# Mutational analysis of a minibinder against an Agathobaculum substrate-binding domain-containing protein

The target was a substrate-binding domain-containing protein from Agathobaculum.

Target sequence: MKKLTIKDIAKMAGVSHTEDGYRTGLAYFTRCIKGKKSIATGILCISDHFALGVMQAAVETGVDIPGQISLIGFDDVSFASLPKIQLTTISQPKEEICEAAVQTLEELIAADGPAPISCKTIEPVLVRRDTCGPSGGRALW

Starting binder sequence: SNEELLRIFLAIVDRLRENPDIEVDVEVEEDEDGRIIQAEARRRGRDGVFMIMGYFENDDDDQ

All structures and binding effects were predicted by computation, not measured experimentally.

## 1. Mutations at 49, 51 and 52

The first mutant carried V49->W, M51->D and I52->Y. Binder V49, in a loop, contacted target A40 and T41. On strand 3, M51 packed against target Y28, A40 and I43, and I52 against target L44 and I46.

The predicted effect was strongly negative, and the starting design remained the incumbent. No reliable binding mode emerged. Adding charge and bulk along this hydrophobic stretch may have disrupted M51's backbone pairing with target G42 and L44.

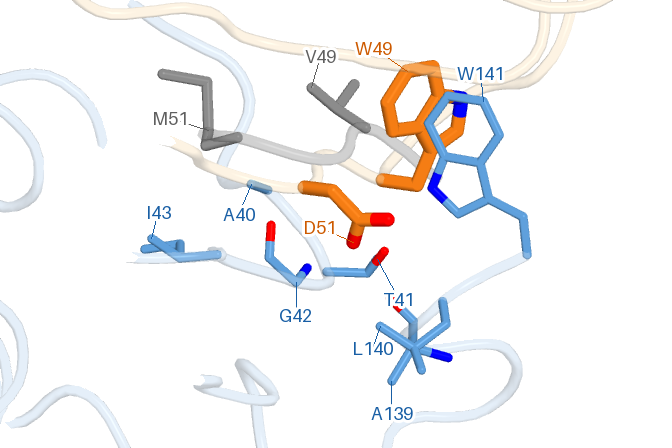
M51->D and V49->W overlaid on the earlier pose near target A40, I43 and W141, with old side chains gray, new ones orange and target residues blue. Each close-up shows one of several predicted models, with close polar atoms joined by dashes; the text goes by what most predictions agree on, which may be fewer bonds.

## 2. Mutations at 43, 55 and 56

This mutant combined R43->I, Y55->F and F56->Y. On strand 2, R43 grazed target W141; on strand 3, Y55 lay against target D20 and F50, and F56 against target I46.

It was inferior by the score. Its placement on the target was uncertain, leaving no contacts to explain the loss.

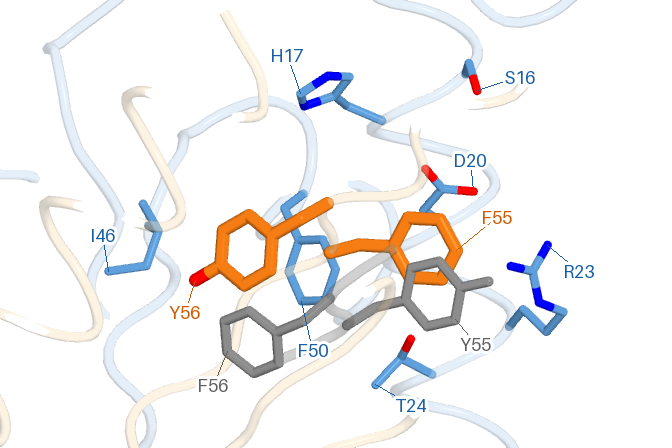
Y55->F and F56->Y near target D20, I46 and F50.

## 3. Mutations at 31, 51 and 53

D31->E accompanied M51->W and M53->S. Strand 1 residue D31 formed a salt bridge with target R23 but lay near the like-charged target D20. Both methionines contacted target Y28 and I43, with M53 also reaching target F50.

A weaker binder was expected. E31 retained the bridge and W51 made additional contacts, but S53 lost target Y28 and I43, and binder I36 lost target T24. Backbone pairing survived, suggesting that side-chain fit also mattered.

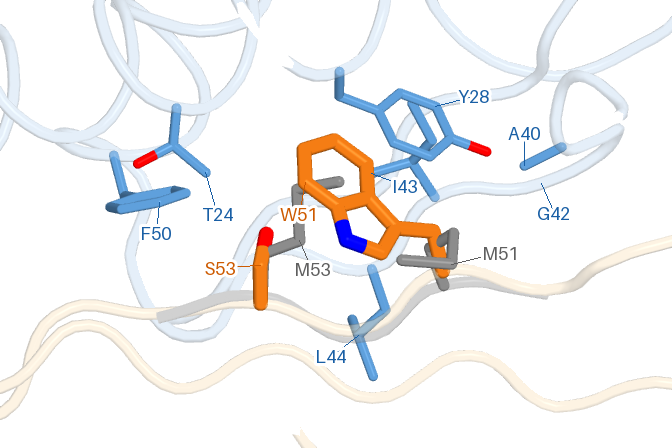
M51->W and M53->S near target Y28, I43 and F50.

## 4. Mutations at 12, 29 and 56

The mutations were I12->T, E29->D and F56->M. Helix 1 residue I12 skimmed target L44 and I46, strand 1 residue E29 paired with target R23, and F56 contacted target I46.

The predicted effect was negative. The complex could not be modelled confidently, although a polar threonine may have suited the hydrophobic surroundings poorly.

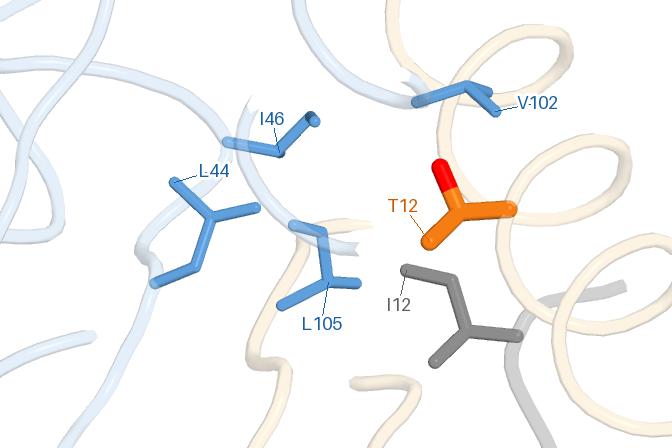
I12->T near target L44, I46 and V102.

## 5. Mutations at 4 and 48

E4->R was paired with G48->R. In helix 1, E4 had no persistent target contact, while loop residue G48 only brushed target T41.

This mutant was superior by the score and became the incumbent. R4 formed a salt bridge with target D75, and R48 packed against target T41 and hydrogen-bonded to the target W141 backbone. Binder R15 also gained a bridge to target E99. The long, cationic side chains probably reached previously unused partners, though their contributions were not separated.

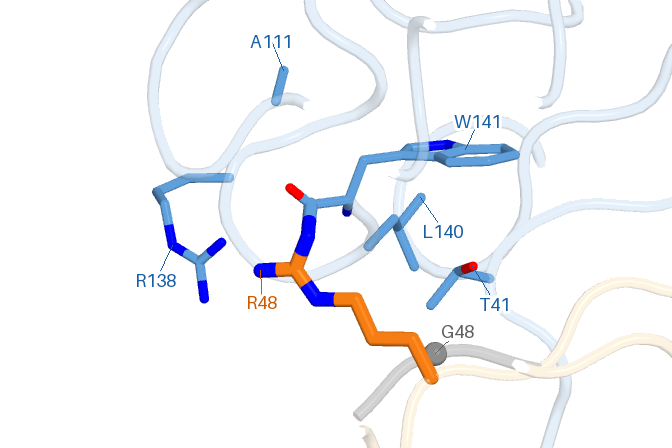
G48->R in superposed designs near target T41 and W141.

## 6. Mutations at 15, 36 and 55

Next came R15->K, I36->M and Y55->A. Helix residue R15 engaged target E99 and V102, strand 2 residue I36 touched target D20 and T24, and Y55 contacted target H17, D20 and F50.

Predicted binding was weaker than the incumbent's. K15 made no lasting contact, M36 lost target D20, and A55 lost target H17. Preserving charge at position 15 was apparently insufficient to hold the salt bridge.

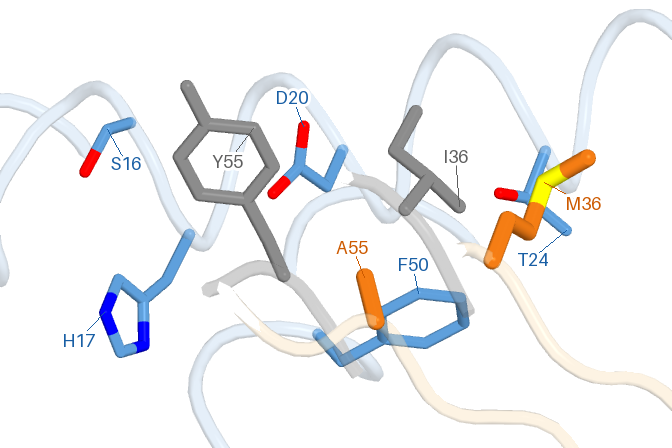
Y55->A and I36->M near target H17, D20 and T24.

## 7. Mutations at 12 and 50

I12->R and F50->L altered a hydrophobic contact. I12 had packed against target C98, A101 and V102, and binder F50, on strand 3, against target G42, L105 and I109.

The mutant was markedly inferior by the score, and no dependable pose was found. Burying a charge, removing the aromatic ring, or both could have spoiled packing against the target helix.

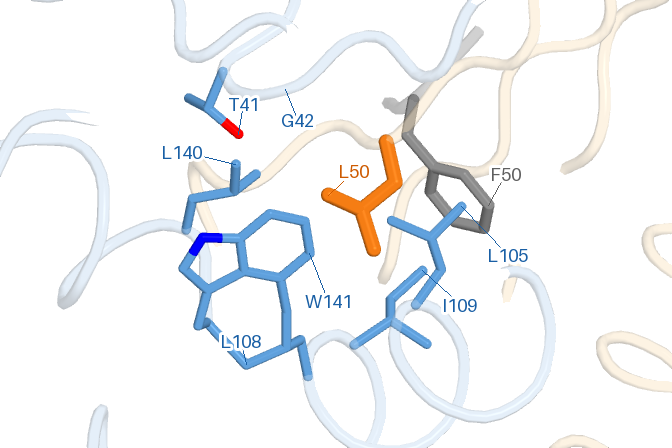
Binder F50->L near target G42, L105 and I109.

## 8. Mutations at 53 and 54

M53->L and G54->I were adjacent on strand 3. M53 contacted target Y28, I43 and F50 and paired with the backbone of target L44 and I46; G54 lay at the fringe of target I46 and F50.

A much weaker binder was expected. The pose was unresolved, but branched side chains may have crowded the paired strands.

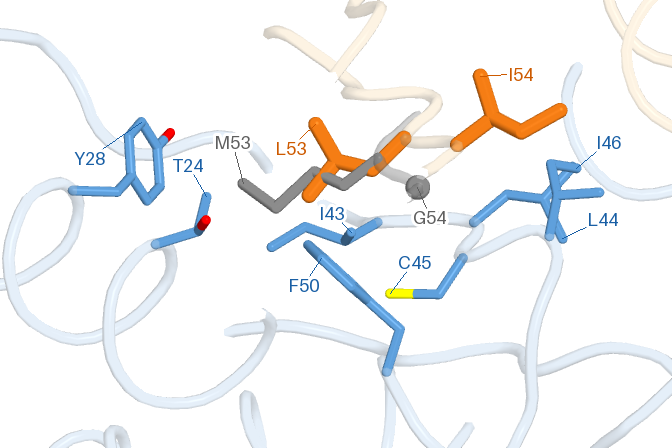
M53->L and G54->I near target Y28, I46 and F50.

## 9. Mutations at 5 and 46

This mutant contained L5->M and R46->Y. Helix residue L5 rested on target I46 and F74, and loop residue R46 formed a salt bridge with target D112.

The predicted effect was neutral, so the incumbent stayed. M5 preserved both contacts, whereas Y46 only grazed target I109 and A110. The lost bridge therefore seemed dispensable.

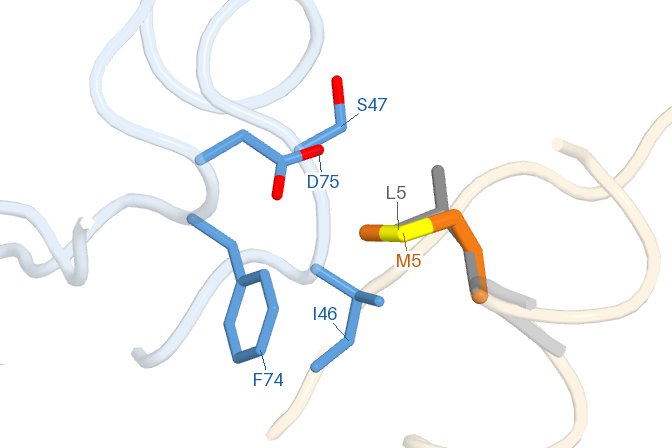
L5->M near target I46 and F74.

## 10. Mutations at 9, 11 and 15

F9->L, A11->L and R15->F all fell in helix 1. F9 contacted target I46, A11 target C98, and R15 target E99 and V102.

The effect was predicted to be strongly negative, and the binder had no well-defined placement. Phenylalanine could not reproduce the salt bridge, and leucine may have overfilled position 11.

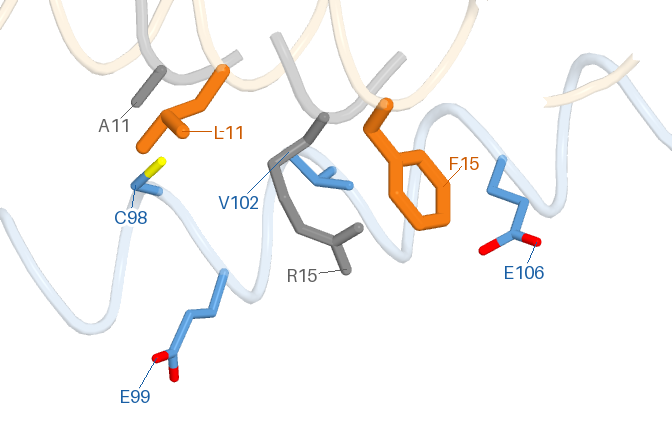
R15->F and A11->L near target C98, E99 and V102.

## 11. Mutations at 4, 9 and 43

R4->Q was combined with F9->Y and R43->Q. R4 had paired with target D75, while F9 and R43 packed against target I46 and I109, respectively.

By the score, the mutant was inferior. Y9 and Q43 retained their partners, but Q4 merely brushed target K94, making the missing salt bridge a plausible cause.

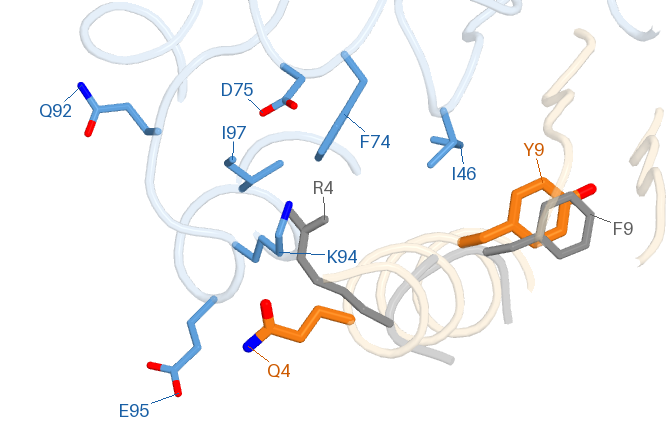
R4->Q and F9->Y near target I46, D75 and K94.

## 12. Mutations at 31 and 49

The mutations were D31->R and V49->P. D31 lay between target R23 and D20, attracted by one and repelled by the other; V49 contacted target A40 and the T41 backbone.

The mutant was expected to be a stronger binder and replaced the incumbent. R31 bridged to target D20 but faced the like-charged target R23. P49 kept valine's partners, and binder R48 gained hydrogen bonds to the backbones of target I39, A40 and Q68. Proline may have stiffened the loop in a favorable shape.

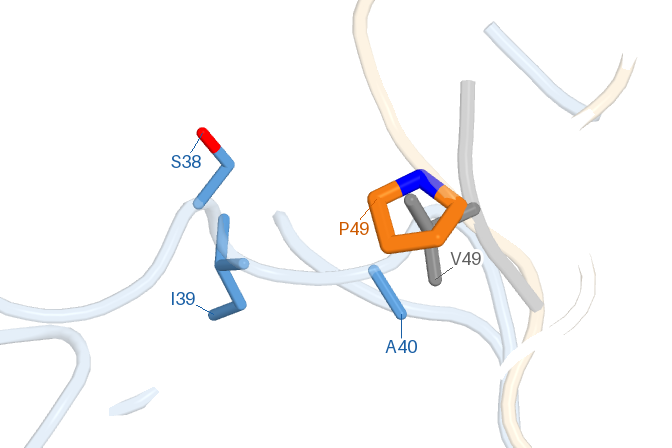
V49->P near target S38, I39 and A40.

## 13. Mutations at 43 and 54

R43->E and G54->L replaced residues with marginal contacts, the former with target I109 and A110, the latter with target I46 and F50.

The predicted effect was negative. E43 gained a salt bridge with target R138, and L54 packed against target I46. However, binder F56 lost target I46 and binder Q38 lost target T24, suggesting that leucine displaced existing packing.

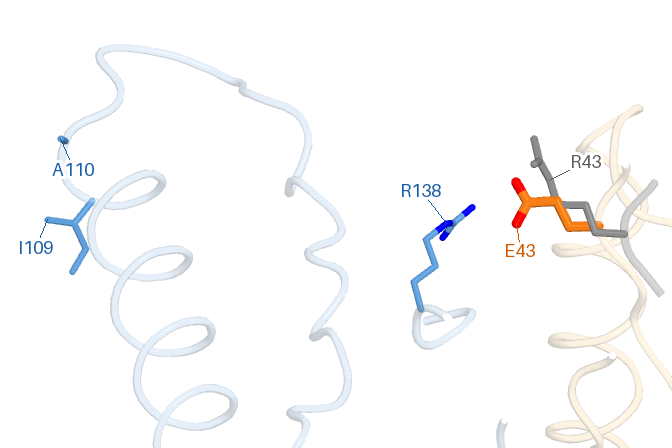
R43->E near target I109, A110 and R138.

## 14. Mutations at 16, 43 and 55

This mutant introduced L16->F, R43->Y and Y55->T. Helix residue L16 contacted target V102, R43 skirted target I109 and A110, and Y55 touched target H17, D20 and F50.

Superior by the score, it became the incumbent. F16 reached target L105 and I109, and Y43 also packed against target I109. T55 kept tyrosine's contacts and hydrogen-bonded to target D20. Fuller hydrophobic coverage and the new bond may both have helped.

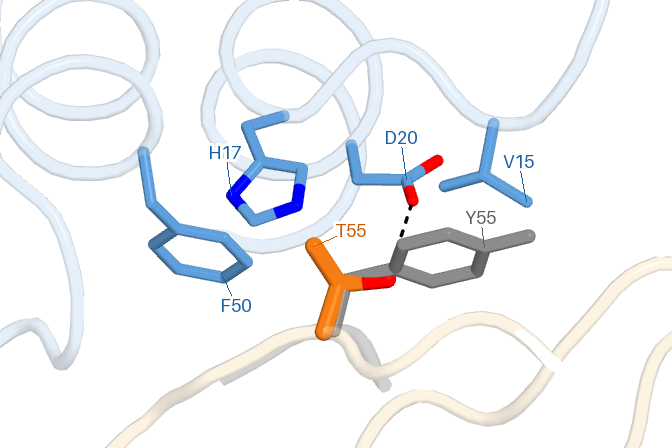
Y55->T near target H17, D20 and F50.

## 15. Mutations at 12 and 36

I12->L and I36->V changed residues that touched target A101 and D20, respectively.

The mutant was comparable by the score and was not retained. L12 lost target A101, only skimming target L44 and I46, while V36 added target F50. These conservative changes were either tolerated or offset each other.

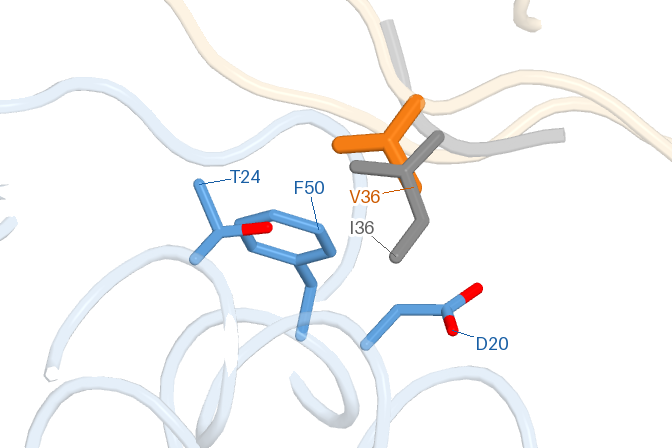
I36->V near target D20, T24 and F50.

## 16. Mutations at 5 and 36

L5->K was tested with I36->V. L5 contacted target I46 and F74, and I36 target D20.

Predicted binding was essentially unchanged, and the incumbent stood. K5 kept target I46 but exchanged target F74 for a salt bridge with target D75, possibly an even trade. V36 again reached target F50.

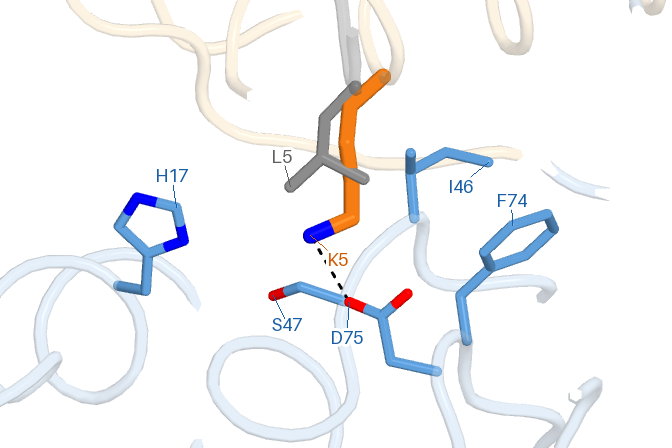
L5->K near target I46, F74 and D75.

## 17. Mutations at 31 and 47

R31->E accompanied D47->E. R31 bridged to target D20 beside target R23, and loop residue D47 hydrogen-bonded to target S38.

The predicted effect was negligible, leaving the incumbent in place. E31 paired with target R23 instead, and E47 scarcely reached target S38. Position 31 seemed to accept either charge, hinting that proline had driven the gain in mutant 12.

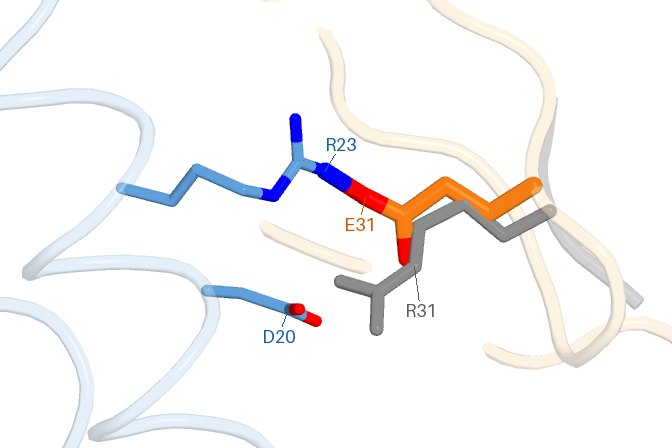
R31->E near target D20 and R23.

## Final design and target preferences

Mutant 14 was best overall and far superior to the start by the score, with a confidently predicted interface. It carried E4->R, L16->F, D31->R, R43->Y, G48->R, V49->P and Y55->T.

Final binder sequence: SNERLLRIFLAIVDRFRENPDIEVDVEVEEREDGRIIQAEARYRGRDRPFMIMGTFENDDDDQ

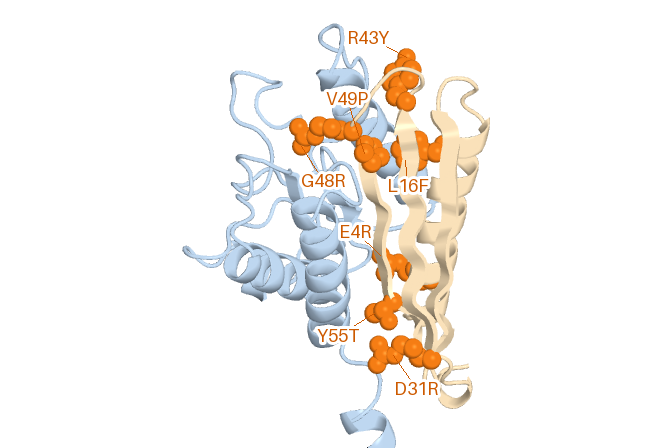
The final complex, with the target pale blue, the binder pale orange and mutated side chains as orange spheres.

The predictions favored a hydrophobic binder strand, F50 through M53, paired with target G42 to I46, with methionines against target Y28 and I43. Nonpolar residues at binder 12, 16 and 50, together with Y43, covered the target helix bearing A101, L105 and I109. Around this core, they favored arginines at binder 4, 15 and 48 for target D75, E99 and backbone groups, proline at 49, and threonine at 55 for target D20. Binder positions 5, 31 and 36 appeared tolerant.

Changes to avoid, inferred from combined mutations, were charge at binder 12 or 51, replacement of F50 or M53, bulk at 11 or 54, and loss of R4 or R15.